The starting design is a 90-residue minibinder that lays its first and third helices against the beta subunit of an aromatic-ring-hydroxylating dioxygenase from Betaproteobacteria.

Target sequence: MDDVKLQLEVQNLYSDYVFCVDNTKFEKWRGFFTDDCVYRIVSRENFDAQNPMSTLKLEGQAMMIDRVHGMNDTIMHVPYYQRHIVSPPRIHRVENNMIHAEANYVVVRSRDDTFSEVFNTGRYLDVLVKAGETLKIKERVCVFDGDLVPNSIVYPL

Starting binder sequence: GLSPEEERKERRKERRRKIFIKQYKKVIKYLEKEKDKNPEKEKIEKIIEYLKEEKKELKEDPDIDAFEKSDEYNALFAQIDGFVIDTKHQ

Backbone model:
């Protein structure tokens, strides 16, 4: 019973998160994270090698706020849209109110005059915490598949 | 003369070019605001000058299809934003 409720809560968090990102609601997006959060985008190769290098790393809400301001001023709002598809999460363990969860993601990009294309694939490695009646993300590591230096990741994964 | 379809394609190309020129203005304005708050002010000023030159080239060449370069522009702008955040918080 508690496991089923938690599974649904994590799924709802992931659904709400990607809805906000895909609709460019970035103030709401940063609100999914704790005050002392870590948000990290890293290649599979660097992650597996435990290399501290990241394509993007945001620590704490101060950096998240700055990222949102930068995104609002730099984002190309024409010519494309994006759409996340996220697998059901796997909850690996729950310890001390920390929920360790993982999900696969695919981001599809749609541009004018072209077919929709896969932009990025990978997995979320998450530490979630309960903040009252809601879940918040204490740590999200987006481990993307691929060996090449990626195109710029403008929107959050 | 151009067919109606070719005319629509040329109008789309011109509209996209103007949108990217506006995007350069937006990023330059952002950097002008951020440079005084950042210990790497001189590097940010060099980035601003680079972007002004890129914007000038885009304004002066009506044949550029900015859509074909959109990934390059997004990469540049994300690197700039990442640099500003990293240097502000380091």
């Amino acid at each position: 019973m508690d496991d089923v409720k938690l599974q649904l809560e994590v799924q709802n968090l992931y659904s709400d998160y990607v809805f906000c990102v895909d609709n460019t609601k970035f103030e709401k997006w940063r609100g999914f994270f704790t005050d002392d959060c870590v948000y990290r985008i890293v290649s599979r190769e660097n992650f597996d090698a435990q290399n501290p290098m990241s394509t993007l790393k945001l620590e704490g809400q101060a950096m998240m706020i700055d990222r949102v301001h930068g995104m609002n001023d730099t984002i190309m709002h024409v010519p494309y849209y994006q759409r996340h598809i996220v697998s059901p999460p796997r909850i690996h363990r729950v310890e001390n109110n920390m929920i360790h969860a993982e999900a696969n993601y695919v981001v599809v990009r749609s541009r004018d005059d072209t077919f929709s294309e896969v932009f990025n694939t990978g997995r979320y490695l998450d530490v979630l915490v309960k903040a009252g009646e809601t879940l918040k993300i204490k740590e999200r590591v987006c481990v993307f598949d691929g060996d090449l230096v990626p195109n710029s990741i403008v929107y959050p994964l | 003369g151009l067919s109606p379809e070719e005319e629509r394609k040329e109008r789309r190309k011109e509209r996209r070019r103007k949108i990217f020129i506006k995007q350069y203005k937006k990023v330059i304005k952002y950097l002008e605001k951020e440079k005084d708050k950042n210990p790497e002010k001189e590097k940010i000023e060099k980035i601003i000058e680079y972007l002004k030159e890129e914007k000038k080239e885009l304004k002066e060449d009506p044949d550029i299809d900015a859509f074909e370069k959109s990934d390059e522009y997004n990469a540049l702008f994300a690197q700039i934003d990442g640099f500003v955040i990293d240097t502000k918080h380091q």

On the binder's helix 1, R12 and R16 form salt bridges with an acidic target loop containing D112 and D113. On helix 3, D71 pairs with target R109 and R111, while D81, I85, K88 and H89 line the target helix carrying M63, D66 and R67. Every structure and binding outcome here comes from computation, not experiment. Mutations are always in the binder, and target residues are identified as such.

## Trial 1

Is this binder improved by R to Y at position 16 with G to N at position 82? It appears so; predicted binding improves, and both mutations are kept.

On helix 1, Y16 gives up the salt bridges to target D112 and D113, instead resting against target P79 and hydrogen-bonding to its backbone. On helix 3, N82 adds a hydrogen bond to target R67 where glycine has no lasting contact. Either mutation could account for the gain.

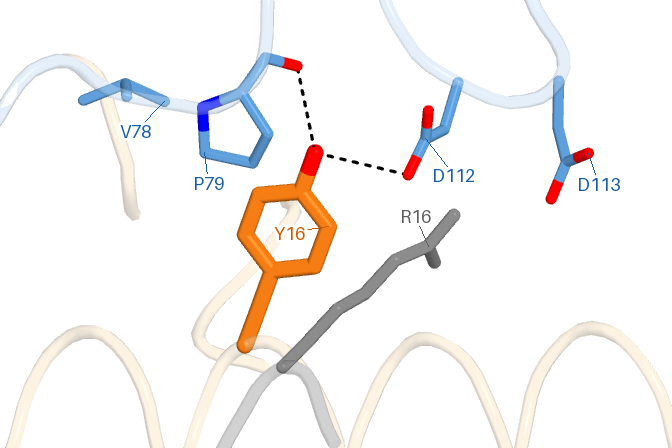
R to Y at position 16, with the old side chain gray, the new one orange, and target V78, P79, D112 and D113 blue. Dashes in these pictures mark polar contacts in a single prediction; the discussion ignores those that don't recur across predictions.

## Trial 2

True or false: compared with the best design so far, F to I at position 67 with K to R at position 88 changes binding very little. False; predicted binding deteriorates, and the pair is dropped.

F67 lies against target R111 and T114, whereas isoleucine finds no stable partner. R88 preserves the salt bridge to target D66, so losing the aromatic ring is the likelier cost.

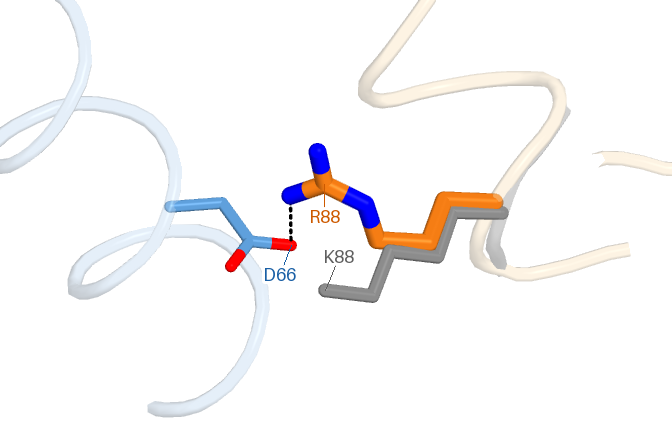
K to R at position 88, beside target D66.

## Trial 3

Does R to K at position 15 with F to N at position 67 confer improved recognition of the target? No, modelled recognition worsens, and neither is kept.

Lysine retains arginine's salt bridge to target D112. The small, polar N67 only grazes target R111 and loses target T114, which again suggests that the ring is useful.

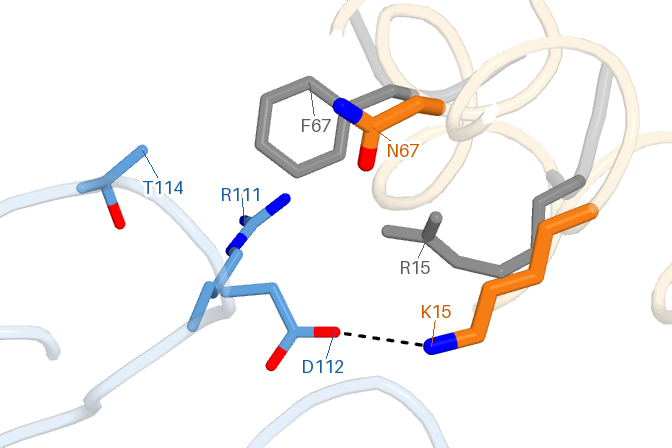
R to K at position 15 and F to N at position 67, with target R111, D112 and T114.

## Trial 4

Is this binder improved by S to R at position 70 with H to L at position 89? It appears not; predicted binding worsens sharply, and both are discarded.

Beforehand, S70 hydrogen-bonds to target R111, while H89 touches target A62 and M63 and hydrogen-bonds to target D66. The variant cannot be placed reliably, so its contacts are unknown. Repulsion between R70 and target R111 is plausible, as is a cost from leucine's inability to make histidine's hydrogen bond.

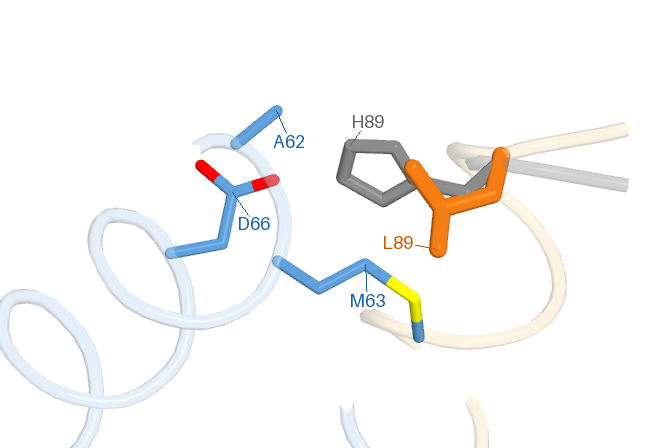
H to L at position 89, laid onto the earlier design's pose, with target A62, M63 and D66.

## Trial 5

True or false: against the best design so far, F to E at position 67 with D to N at position 81 changes binding very little. True, by prediction, and the pair is not adopted.

E67 loses the ring's packing and merely brushes target D112. N81 turns a salt bridge with target R67 into a hydrogen bond and shifts from target I75 to G70. Binder V27 and Y30 also gain contacts, so gains elsewhere may be masking a loss at position 67.

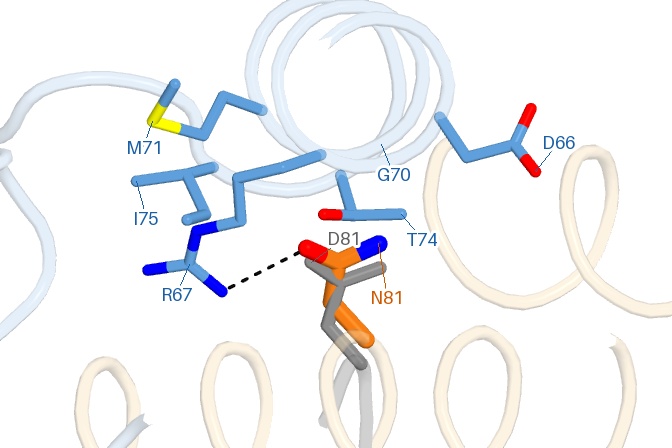
D to N at position 81, among target D66, R67, G70, M71, T74 and I75.

## Trial 6

Does Q to L at position 23 with S to Y at position 70 improve recognition? No, computed recognition worsens, and both are set aside.

L23 loses glutamine's hydrogen bond to the backbone of target T74 and settles against target M76 and H77. Y70 exchanges serine's bond to target R111 for backbone bonds to target V78 and P79, plus packing. Meanwhile, binder Y16 and I19 stop packing against target P79. The new contacts may displace more useful ones.

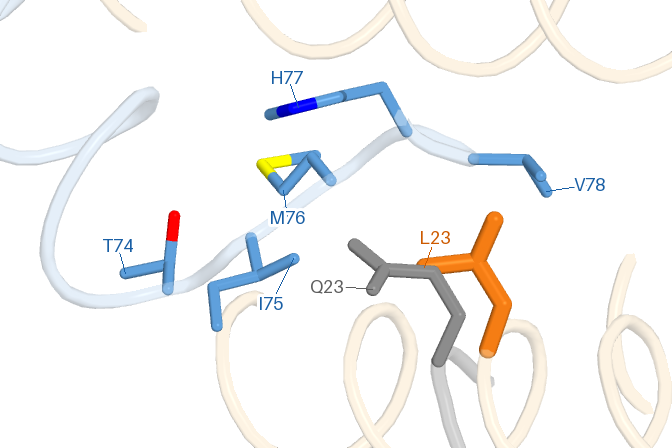
Q to L at position 23, alongside target T74 through V78.

## Trial 7

Is the binder improved by A to K at position 78 with I to R at position 85? It appears not; predicted binding is far worse, and neither stays.

A78 sits just within reach of target R67 and I153, and I85 nestles against target M63, D66 and R67. The variant has no trustworthy placement, but two new positive charges near target R67 could be repelled, and isoleucine's snug fit may be lost.

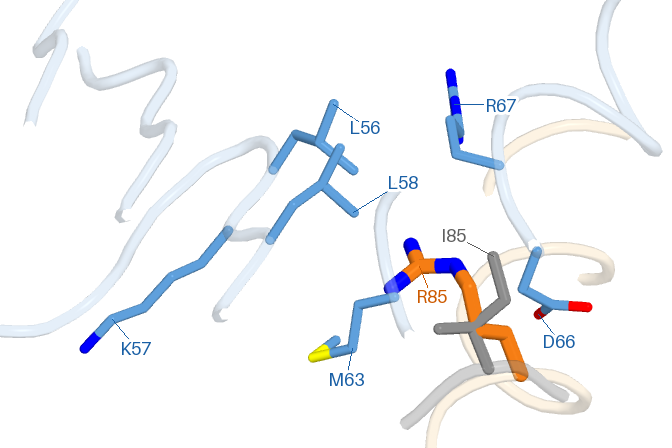
I to R at position 85, with target L56, K57, L58, M63, D66 and R67.

## Trial 8

True or false: R to N at position 8 with H to N at position 89 makes little difference to the best design so far. False; modelled binding deteriorates, and the pair is rejected.

N8 loses arginine's salt bridge to target D113. N89 still touches target M63 but gives up target A62 and the hydrogen bond to target D66. Both ends of the interface shed contacts, so either could be responsible.

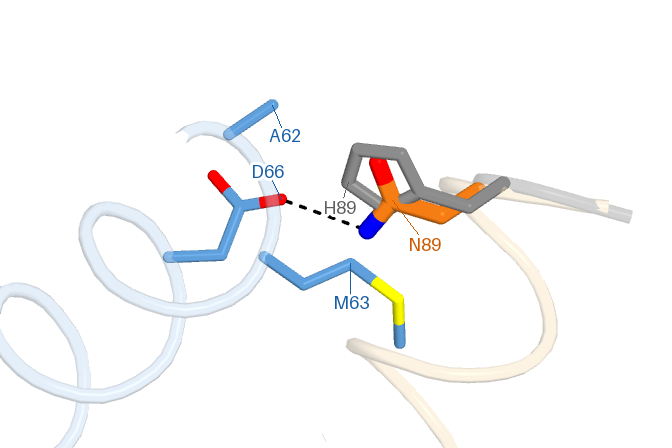
H to N at position 89, near target A62, M63 and D66.

## Trial 9

Does D to K at position 71 with A to I at position 75 confer better recognition? No, predicted recognition declines, and both are dropped.

D71 forms a salt bridge with target R109 and touches target S152. Lysine loses both and brings positive charge toward the target's arginines. I75, though larger than alanine, makes less contact with target N151 and S152. Charge reversal and poor fit may each contribute.

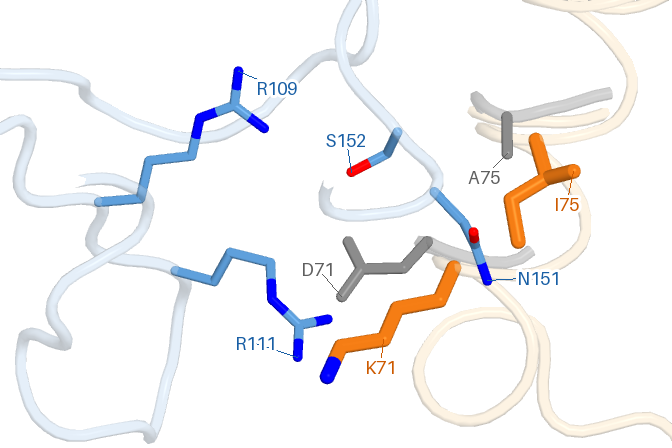
D to K at position 71 and A to I at position 75, with target R109, R111, N151 and S152.

## Trial 10

Is this binder improved by N to S at position 82? It appears not; predicted binding hardly changes, and N82 stays.

Serine loses the hydrogen bond to target R67 and only skims target T55, L56 and R67. That bond therefore seems dispensable here.

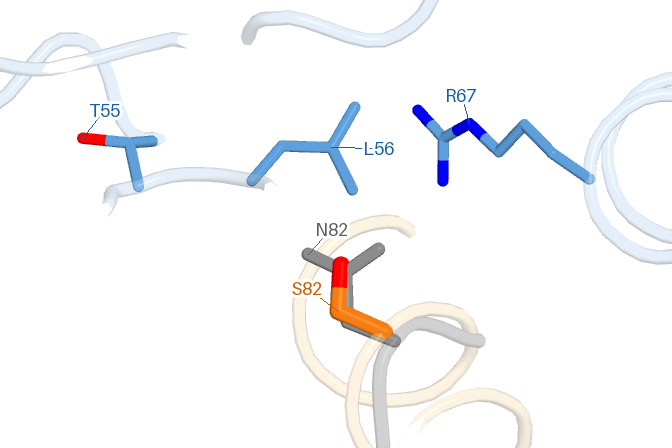
N to S at position 82, near target T55, L56 and R67.

## Trial 11

True or false: compared with the best design so far, R to K at position 12 with I to Y at position 85 changes binding very little. False; computed binding deteriorates greatly, and both are discarded.

Beforehand, R12 touches target D113 and I85 fits against target M63, D66 and R67. No dependable arrangement emerges for the variant. Both replacements of I85 accompany a steep loss, hinting that this site cannot accommodate longer or bulkier side chains.

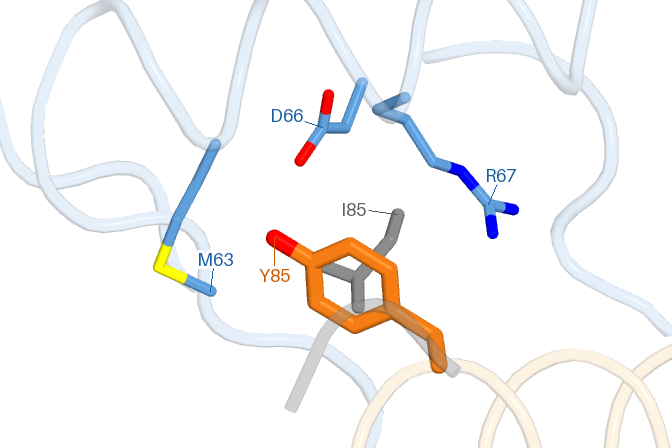
I to Y at position 85, with target M63, D66 and R67.

## Trial 12

Does K to A at position 26 with N to L at position 74 confer improved recognition? Yes, predicted recognition improves, and both mutations are carried forward.

L74 keeps asparagine's contacts with target V78, S152 and V154 and adds target Y80. A26 largely withdraws from target T74, and binder N82 loses its bond to target R67. Leucine's match to a mostly hydrophobic patch is a plausible explanation, although neither mutation is tested alone.

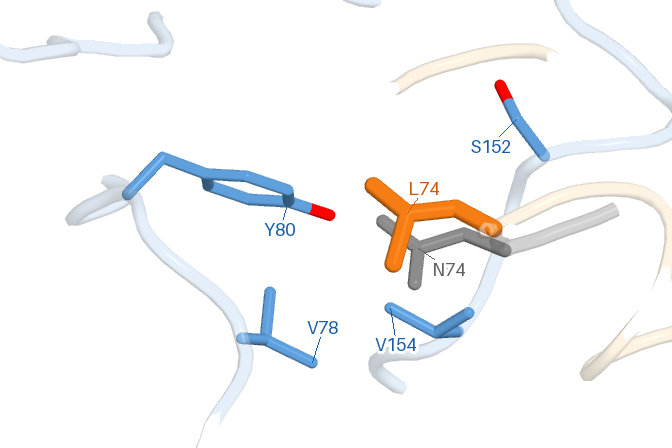
N to L at position 74, among target V78, Y80, S152 and V154.

## Trial 13

Is the binder improved by D to L at position 81? It appears so; modelled binding improves, and L81 joins the best design so far.

Leucine trades the salt bridge with target R67 for packing against target R67, G70 and M71. Binder N82 regains its hydrogen bond, and Y16 picks up target D112. Nonpolar contact with methionine and arginine's hydrocarbon stem seems worth more here than a charge pair, perhaps because aspartate is costly to strip of water.

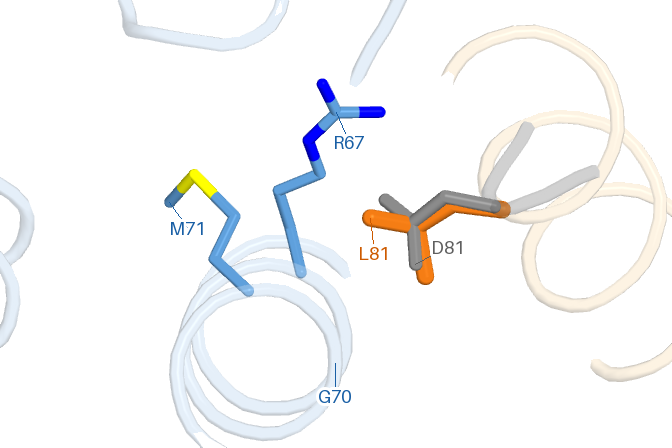
D to L at position 81, with target R67, G70 and M71.

## Trial 14

True or false: against the best design so far, F to Y at position 77 with H to L at position 89 changes binding very little. False; predicted binding weakens, and neither is kept.

F77 has no consistent partner, whereas Y77 hydrogen-bonds to target T74 and touches target I75 and V154. L89 retains only target M63, losing target A62 and the bond to target D66. That loss may outweigh tyrosine's additions, though the two effects cannot be separated.

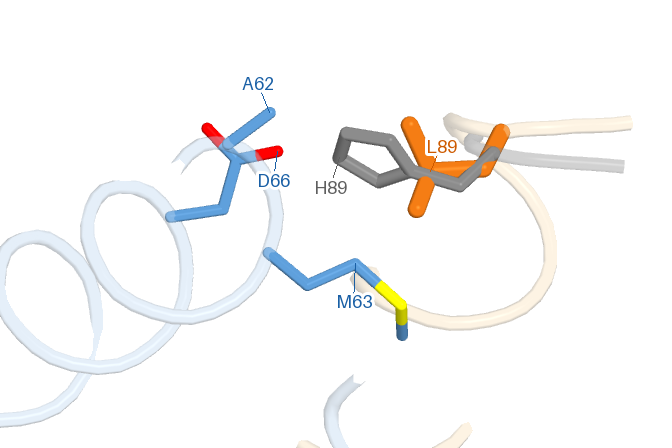
H to L at position 89, beside target A62, M63 and D66.

## Trial 15

Does R to K at position 12 improve recognition of the target? No; computed recognition is essentially unaffected, and R12 stays.

Arginine only brushes the target's acidic loop, while lysine forms a salt bridge with target D113, and binder D71 loses its packing against target S152. The new bridge brings no evident benefit. This tolerance points to Y85 as the likely cause of the loss in trial 11.

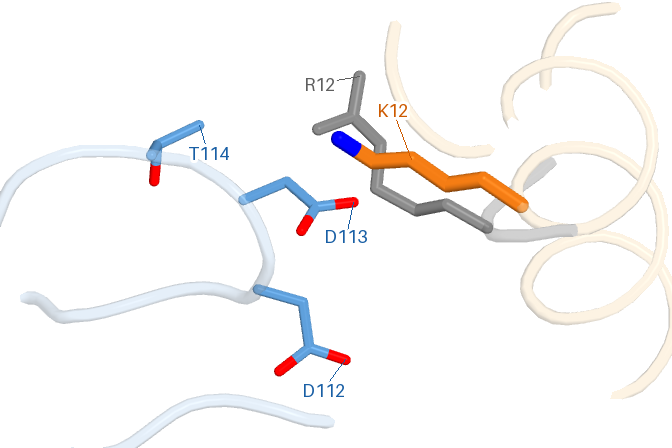
R to K at position 12, near target D112, D113 and T114.

## The resulting design

The best design overall comes from trial 13. It carries Y16, A26, L74, L81 and N82, and is predicted to bind far better than the start.

Final binder sequence: GLSPEEERKERRKERYRKIFIKQYKAVIKYLEKEKDKNPEKEKIEKIIEYLKEEKKELKEDPDIDAFEKSDEYLALFAQILNFVIDTKHQ

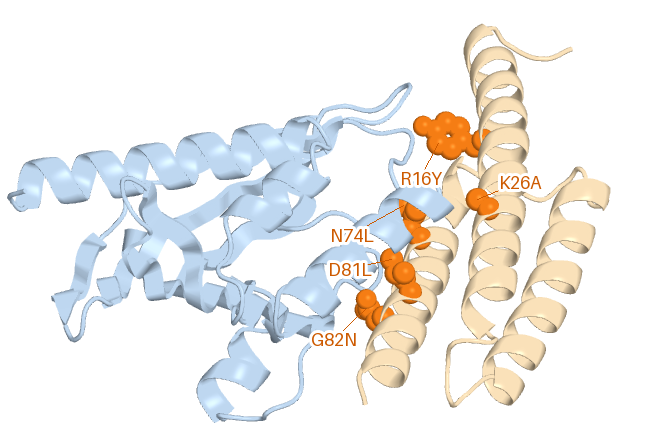
The final complex, with the target pale blue, the binder pale orange, and side chains that differ from the start as orange spheres.

The predictions favor a hydrophobic face on binder helix 3: leucine at 81 and isoleucine at 85 against the target helix spanning M63 to M71, and leucine at 74 against target Y80 and V154. Around it, they appear to favor an aromatic ring at 67, small residues at 70 and 75, an acid at 71 for target R109, and histidine at 89 for target D66. On helix 1, tyrosine at 16 seems to suit target P79. Position 12 accepts arginine or lysine, and position 82 asparagine or serine.

The predictions disfavor arginine or tyrosine at 85, replacement of H89, and positive charge at 70, 71 or 78, near the target's arginines. Because most mutations come in pairs, the preference for leucine over aspartate at 81 is the most directly supported.